Interviewer: The target is human Alsin (ALS2). Its sequence here is: GYIASLHELATTERRFYSKLSDIKSQILRPLLSLENLGTTTTVQLLQEVASRFSKLCYLIGQHGASLSSFLHGVKEARSLVILKHSSLFLDSYTEYCTSITNFLVMGGFQLLAKPAIDFLNKNQELLQDLSEVNDENTQLMEILNTLFFLPIRRLHNYAKVLLKLATCFEVASPEYQKLQDSSSCYECLALHLGRK

The starting antibody Fv is: VH: EVQLVESGAEVKKPGSSVKVSCKASGGTFRDYAISWVRQAPGQGPEWMGGIIPIFDTAYYAPKFQGRVTITADDFAGTVYMELSSLRSEDTAMYYCARESYWGDYFDYWGKGTTVTVSS VL: QSVLTQPPSVSAAPGQKVTISCSGSSSNIGDNYVSWYQQLPGTAPKLLIYDNNRRPSGIPDRFSGSKSGTSATLGITGLQTGDEANYYCGTWDSSLSAGYVFGGGTKLTVL

Here is the predicted structure of the unmutated complex.
């Protein structure tokens, strides 16, 4: 039912936040602290990825905390930020995905300097674990691509949960229509960003 | 370019309350953590607490827990700080500041507003 | 009285170098990233250094930061009269669930 779907959203949001937080703290921040990372253009593109990733991570963490407060009866009016403030969420996902796409089109991780590549190789087991890539023979560059495109997979999950929530209301109701419309927006964005 | 603007200076009596507002121009700040930091004359800054307007979840420094209330009007894009049971040592410049998404630091600060507590 | 301890003042001539120290504990500087803020006379603080040693866009490379153990250091080379200001370190303090803490400040005088 409705409450069960909210619990699903809250639980999976906290898990997703934990994963993004680990990527930021264990990969992005140490990587960007290296003295020689690459050409000026490559570094600027990676810095943009990190900036947009951090904003997305922050919003997801706060969304998870907000959902937990709602489910424990602490807060009432802002429990579904992905519905109420969907444009901010959709824009944040778009900005992030644009930044990673721009970085990858221009050569991506392959153009990083040796110290950066060495750091990534040294951490290959962690990267594989975080990306949930099952094939242990997967190349580092494919692992990195999978890892940094995890947010697109999350958009599909938002669309599914919003649709589940909508089925708890009458089709003619304002609640149904709002949830349906929001679900469609998240799904449409996920398909658009997935083609990139 | 983001600019943060606090409400005007206040003169208050001991035991009363003050409510200061902060509004952003030149961008959005309602999905950022907005903190209140005060600075008594000749002293270093002192973090009081903060809020993220779209989530309406306030957090407070232990020193101010129970005396400070931070709220937001997400629609108006305004953050408020109310400090109660004012004492003379609450006389200070009060700043709002925006916390960076990257780390725990303040990348934009308002001009500040003076609160004077005197009898 | 500040959680983070800074010398109250430092001074040097134009063109010279100064360092400003910030001493804390494992729960703040030790475990967390350090930032530095510049406060010119009559103005609000301005971010100068973040993540221990990183400069925001627009901050010249004569400003530098470092961290070792529970201490952080701000370095300023090629001193200019416009650098005359109060400088504050800041960091998160996890031991108290207390949030953000600042140093008491260091007044830099350029003679």
């Amino acid at each position: 039912g409705y409450i069960a779907s909210l619990h699903e959203l809250a639980t999976t949001e906290r898990r997703f936040y934990s994963k993004l937080s680990d990527i930021k703290s264990q990969i992005l921040r140490p990587l960007l602290s290296l003295e020689n990372l690459g050409t000026t253009t490559t570094v600027q593109l990676l810095q943009e990825v990190a900036s947009r990733f951090s904003k997305l991570c922050y919003l997801i963490g706060q969304h998870g905390a907000s959902l937990s407060s709602f489910l424990h009866g602490v807060k009432e009016a802002r429990s579904l930020v992905i519905l109420k403030h969907s444009s901010l969420f959709l824009d944040s996902y778009t900005e992030y995905c644009t930044s990673i796409t721009n970085f990858l089109v221009m050569g991506g991780f392959q153009l990083l300097a040796k110290p950066a590549i060495d750091f990534l190789n040294k951490n290959q087991e962690l990267l594989q674990d975080l990306s949930e890539v099952n094939d242990e023979n997967t190349q580092l560059m494919e692992i990195l691509n999978t890892l940094f495109f995890l947010p697109i997979r999350r958009l599909h999950n938002y669309a599914k949960v919003l649709l589940k929530l909508a089925t708890c209301f009458e089709v003619a109701s304002p609640e149904y229509q709002k949830l349906q419309d929001s679900s469609s927006c998240y799904e449409c964005l996920a398909l658009h960003l997935g083609r990139k | 370019e983001v600019q943060l603007v606090e409400s005007g200076a206040e003169v208050k009596k001991p035991g009363s309350s003050v409510k200061v507002s902060c509004k952003a121009s030149g961008g959005t700040f309602r999905d950022y953590a907005i903190s209140w930091v005060r600075q008594a004359p000749g002293q270093g800054p002192e973090w009081m607490g903060g809020i993220i307007p779209i989530f309406d979840t306030a957090y407070y420094a232990p020193k101010f827990q129970g005396r400070v209330t931070i709220t937001a009007d997400d629609f108006a894009g305004t953050v408020y700080m109310e400090l109660s049971s004012l004492r003379s040592e609450d006389t200070a410049m009060y700043y709002c500041a925006r916390e960076s998404y990257w780390g725990d630091y303040f990348d934009y600060w308002g001009k500040g507003t003076t609160v004077t507590v005197s009898s | 009285q500040s959680v983070l301890t800074q010398p109250p003042s430092v001074s040097a001539a134009p063109g010279q170098k100064v360092t400003i120290s910030c001493s804390g504990s494992s729960s703040n500087i030790g475990d967390n990233y350090v930032s530095w803020y510049q406060q010119l006379p009559g103005t609000a603080p301005k971010l100068l250094i973040y993540d221990n040693n990183r400069r925001p866009s627009g901050i010249p490379d004569r400003f530098s930061g470092s961290k070792s153990g529970t201490s952080a250091t701000l370095g300023i080379t090629g001193l200019q009269t416009g650098d005359e200001a109060n400088y504050y370190c800041g960091t998160w303090d996890s031991s108290l669930s207390a949030g953000y803490v600042f140093g008491g400040g260091t007044k830099l005088t350029v003679l």

What is the site like?

Designer: It is a mostly helical surface mixing hydrophobic, polar and basic side chains. All structures and binding outcomes here are computational predictions, not measured results. Antibody residues are marked HC (heavy chain) or LC (light chain), and unmarked residues are Alsin's. Numbering is sequential along each chain.

Interviewer: What does HC A33M + HC W102D do?

Designer: The modelled interaction is essentially unchanged. Neither this design nor the start can be placed reliably on Alsin, so there are no contacts to compare. The start remains the incumbent.

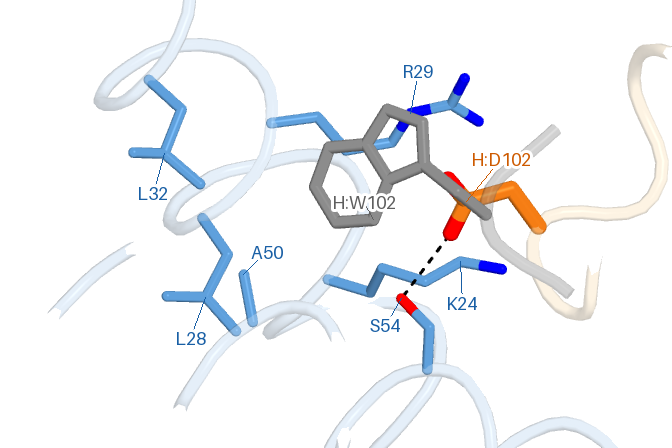
HC W102D, with the old side chain gray, the new one orange, and Alsin residues including K24, L28 and R29 blue. Only one of the repeated predictions is pictured each time, with dashes for its possible hydrogen bonds; the discussion ignores those that don't recur across predictions.

Interviewer: And HC I52L + HC D56M, in CDR-H2?

Designer: The predicted effect is probably negative. The placement is still uncertain, so contacts cannot say why, and the incumbent stays.

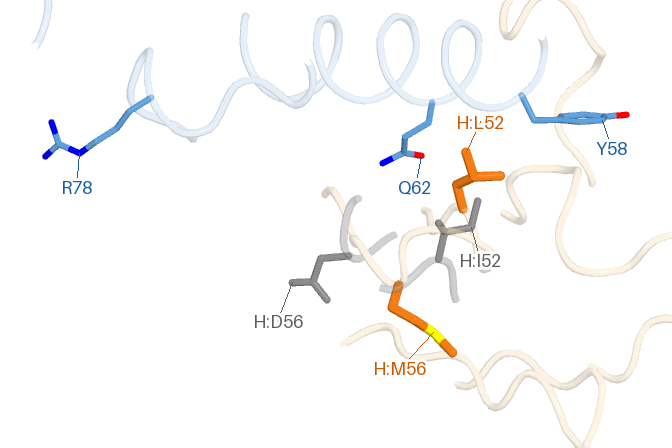
HC I52L + HC D56M with Alsin Y58, Q62 and R78.

Interviewer: What about HC Y59K + LC R54K?

Designer: The modelled interaction gets much stronger, and this becomes the incumbent. The antibody now has a defined position, with LC K54 in CDR-L2 hydrogen-bonding to the backbone of L32. HC K59 makes no lasting contact, but the edits arrive together, so neither can take the credit.

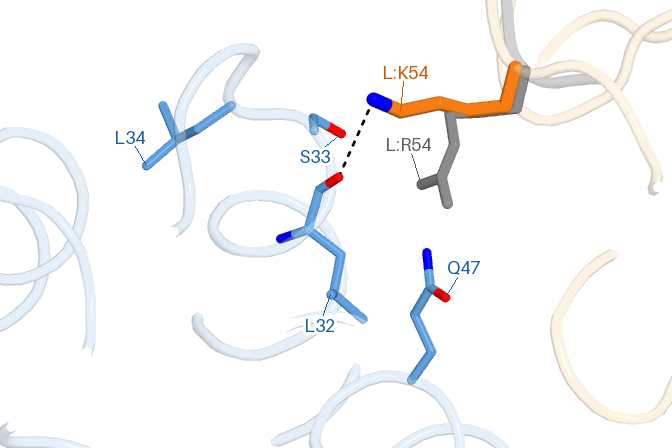
LC R54K with Alsin L32, S33, L34 and Q47.

Interviewer: How does HC R30S + HC G50R fare?

Designer: It has a large negative predicted effect and is dropped. In CDR-H1, HC R30 hydrogen-bonds to H85 and rests against L88; serine, presumably too short, does neither. HC R50 only grazes Y58 and Q62, and framework residue HC D74 loses its salt bridge to K84.

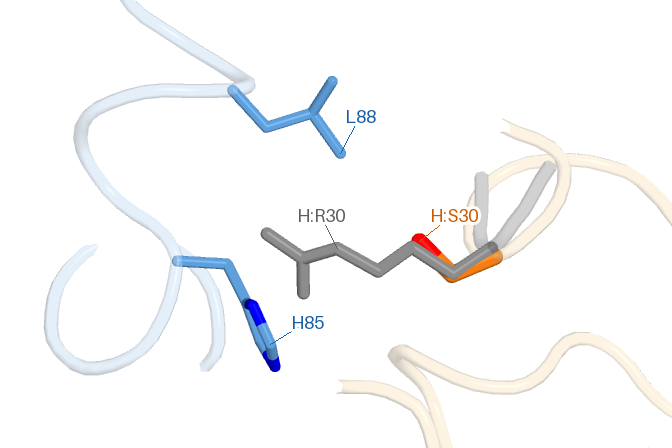
HC R30S with Alsin H85 and L88.

Interviewer: And HC R30S + HC F106M + HC Y108V?

Designer: The modelled interaction gets weaker, so the incumbent holds. Serine again gives up H85 and L88, and HC I54 also loses its packing against L88. Neither edited CDR-H3 position steadily touches Alsin, before or after.

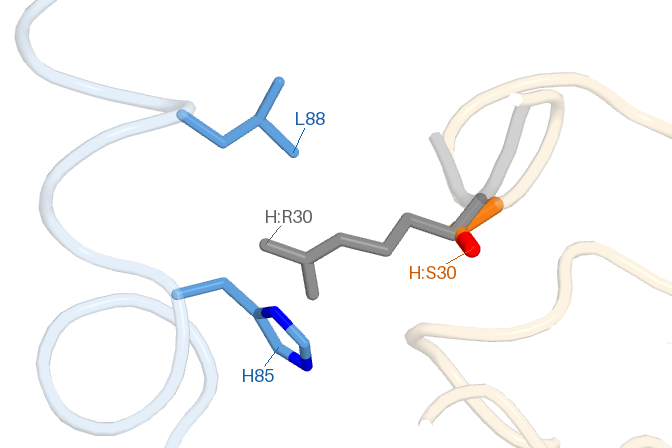
HC R30S beside Alsin H85 and L88.

Interviewer: What happens with HC R30S + LC Y100W?

Designer: The predicted effect is strongly negative, and neither edit is kept. The arginine's contacts go, as does the bridge from HC D74 to K84. Neither aromatic ring at LC 100, in CDR-L3, engages the target.

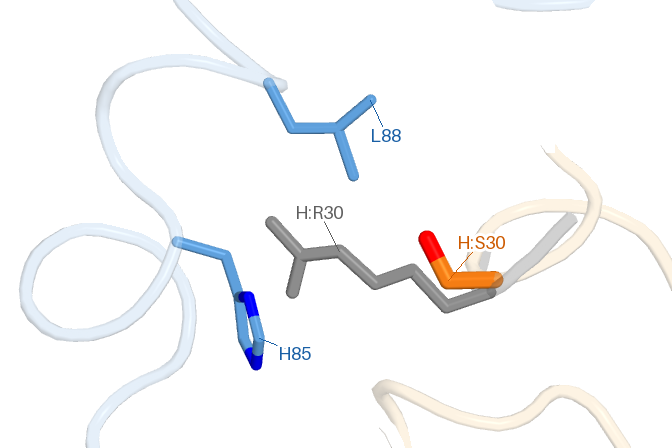
Alsin H85 and L88 near HC R30S.

Interviewer: And HC R30S + HC K59N?

Designer: A much weaker modelled interaction leaves the incumbent in place. HC 30 loses H85 and L88, and HC I54 slips off L88. HC 59 has no stable contact as lysine or asparagine, so its share is unclear.

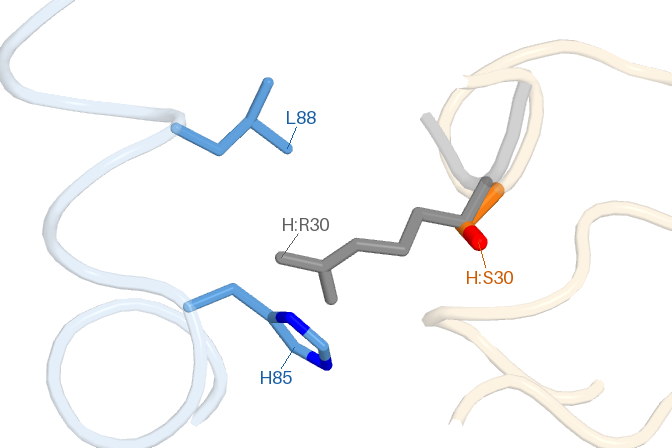
HC R30S shown with Alsin H85 and L88.

Interviewer: What does HC D56G + HC F106M + LC K54R do?

Designer: The modelled interaction gets slightly stronger, making this the incumbent. Glycine removes a glancing contact with K75, HC 106 stays off the target, and the restored LC R54 merely brushes L32. These contacts don't explain the gain, though they suggest the lysine's hydrogen bond to L32 is dispensable.

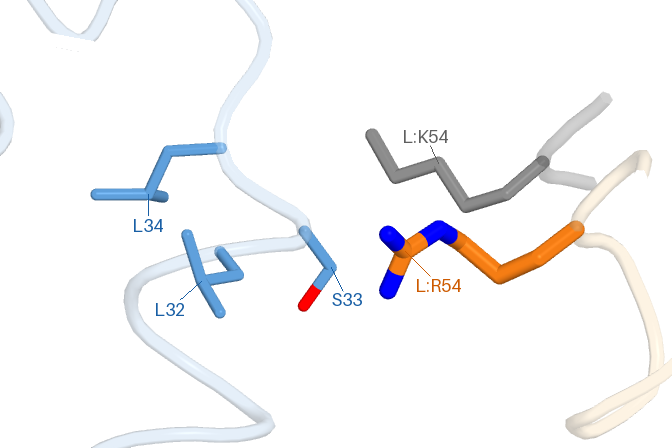
LC K54R with Alsin L32, S33 and L34.

Interviewer: How about HC R30S + HC G56D + HC M106F?

Designer: The predicted effect is negative, and the design is set aside. Neither reverted residue makes a steady contact, and serine forfeits H85 and L88. LC R54 settles against L32, but HC I54 loses its packing with V81 and L88, and HC D74 with H85.

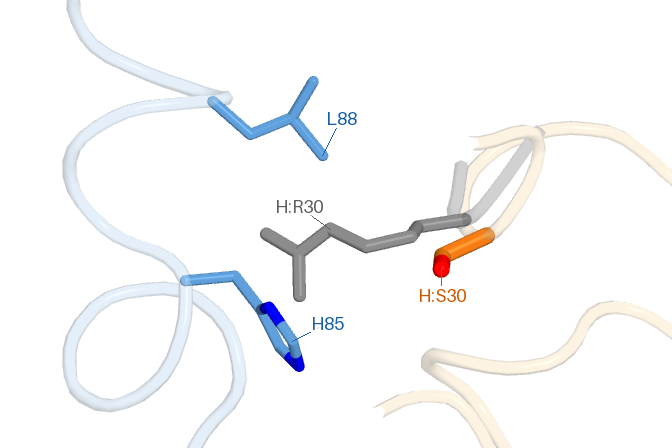
HC R30S next to Alsin H85 and L88.

Interviewer: And HC D31E + HC M106F + LC N53K?

Designer: The predicted effect is about neutral, so the incumbent stays. In CDR-H1, glutamate keeps aspartate's salt bridge to K55 and contact with L88, and its longer chain also lies against K55. LC K53 newly meets S33, hydrogen-bonding to its backbone, and LC R54 leans on L32. Losses may offset this: HC I54 no longer packs against V81, nor HC W102 against K24.

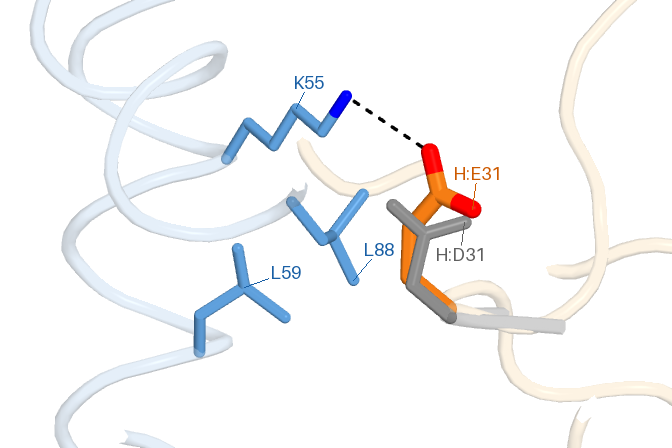
HC D31E with Alsin K55, L59 and L88.

Interviewer: What comes of HC R30S + HC T57E + HC M106F?

Designer: The modelled interaction weakens, and nothing carries forward. The arginine's hold on H85 and L88 disappears, along with HC D74's packing against H85. HC E57 only skims S69, and HC F106 adds no contact.

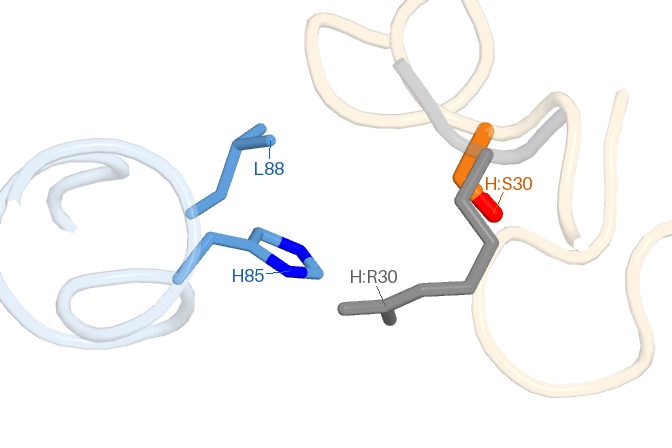
Alsin H85 and L88 alongside HC R30S.

Interviewer: And HC D31E + HC T57S + HC R98K + LC D31N + LC N53K?

Designer: There is little change in the modelled interaction, and the incumbent remains. HC E31 preserves the K55 bridge and L88 contact, LC K53 again bonds to the S33 backbone, and the other edited residues make no steady contact. Elsewhere, HC A33 meets Y58, while HC W102 trades packing against K24 for a backbone hydrogen bond with S54.

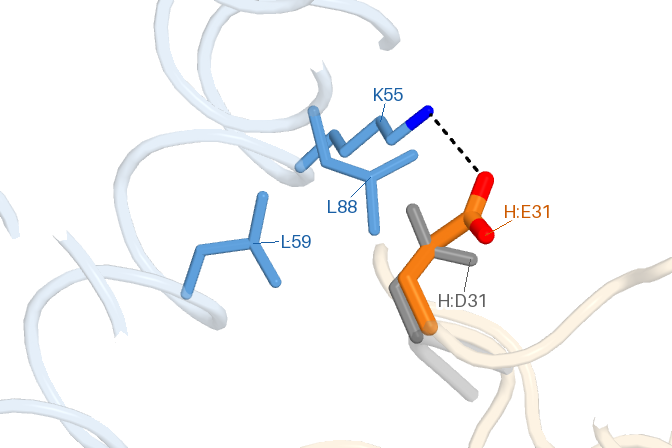
HC D31E beside Alsin K55, L59 and L88.

Interviewer: What about HC D31E + LC N32K + LC S35N + LC N53K?

Designer: The predicted effect is positive, and this design becomes the incumbent. HC E31 holds K55 and L88 as aspartate does, LC K53 gains only a faint touch on S33, and neither CDR-L1 position engages Alsin. The contacts don't account for the gain. Since HC D31E + LC N53K also appears in neutral designs, the CDR-L1 edits may help indirectly, but no design isolates them.

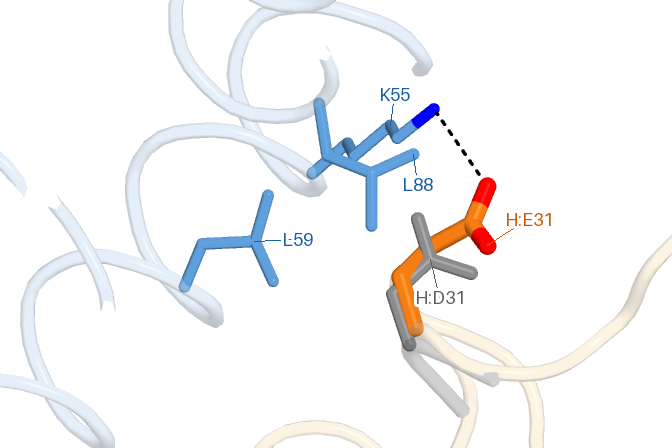
Alsin K55, L59 and L88 near HC D31E.

Interviewer: And HC Y101W, in CDR-H3?

Designer: The modelled interaction stays about level, so tyrosine is retained. Both rings lie against K55 and Y58, and the backbone hydrogen bonds with K24 and S54 persist. The larger ring seems to add nothing, while HC R30 loses its packing against L88.

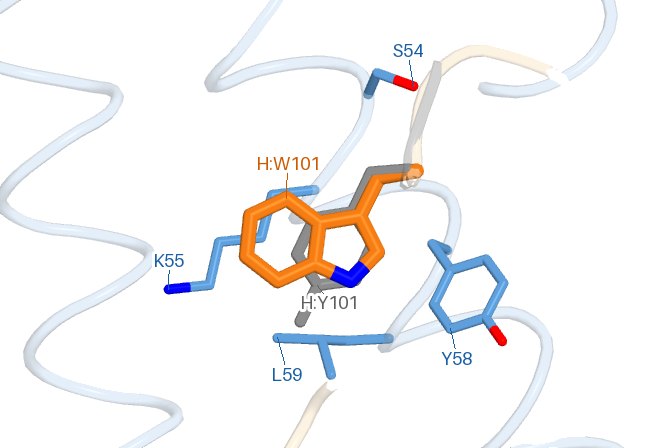
HC Y101W with Alsin S54, K55, Y58 and L59.

Interviewer: Which design is best overall?

Designer: The incumbent, which differs from the start by HC D31E + HC D56G + HC Y59K + HC F106M + LC N32K + LC S35N + LC N53K. Its modelled interaction is far stronger, and its interface is confidently predicted.

Its sequence is: VH: EVQLVESGAEVKKPGSSVKVSCKASGGTFREYAISWVRQAPGQGPEWMGGIIPIFGTAKYAPKFQGRVTITADDFAGTVYMELSSLRSEDTAMYYCARESYWGDYMDYWGKGTTVTVSS VL: QSVLTQPPSVSAAPGQKVTISCSGSSSNIGDKYVNWYQQLPGTAPKLLIYDNKRRPSGIPDRFSGSKSGTSATLGITGLQTGDEANYYCGTWDSSLSAGYVFGGGTKLTVL

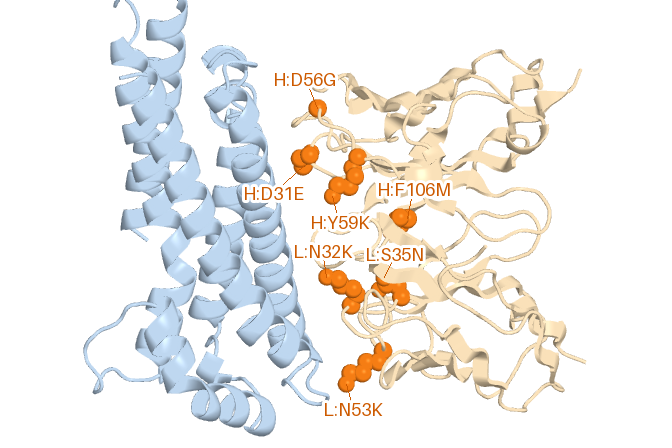
The whole final complex, with Alsin pale blue, the antibody pale orange, and side chains that differ from the start as orange spheres.

Interviewer: So what does Alsin want from a binder?

Designer: The predictions favor hydrophobic and aromatic side chains across the helices. In CDR-H2, HC I52 covers Y58 and Q62, HC I54 meets H85 and L88, and HC F55 sits against Q62, H63 and V81. In CDR-H3, HC 101 accepts tyrosine or tryptophan, while HC W102 nestles among K24, L28, R29, L32, A50 and S54. Framework residue HC F75 covers K84 and H85.

They also favor acids facing Alsin's basic residues: aspartate or glutamate at HC 31 for K55, HC D74 for K84, and LC D51 for R29, which LC Y33 also contacts.

At HC 30, they favor arginine, which reaches both H85 and L88. Serine is the thing to avoid there: it is never tried alone, but every design carrying it has a weaker modelled interaction.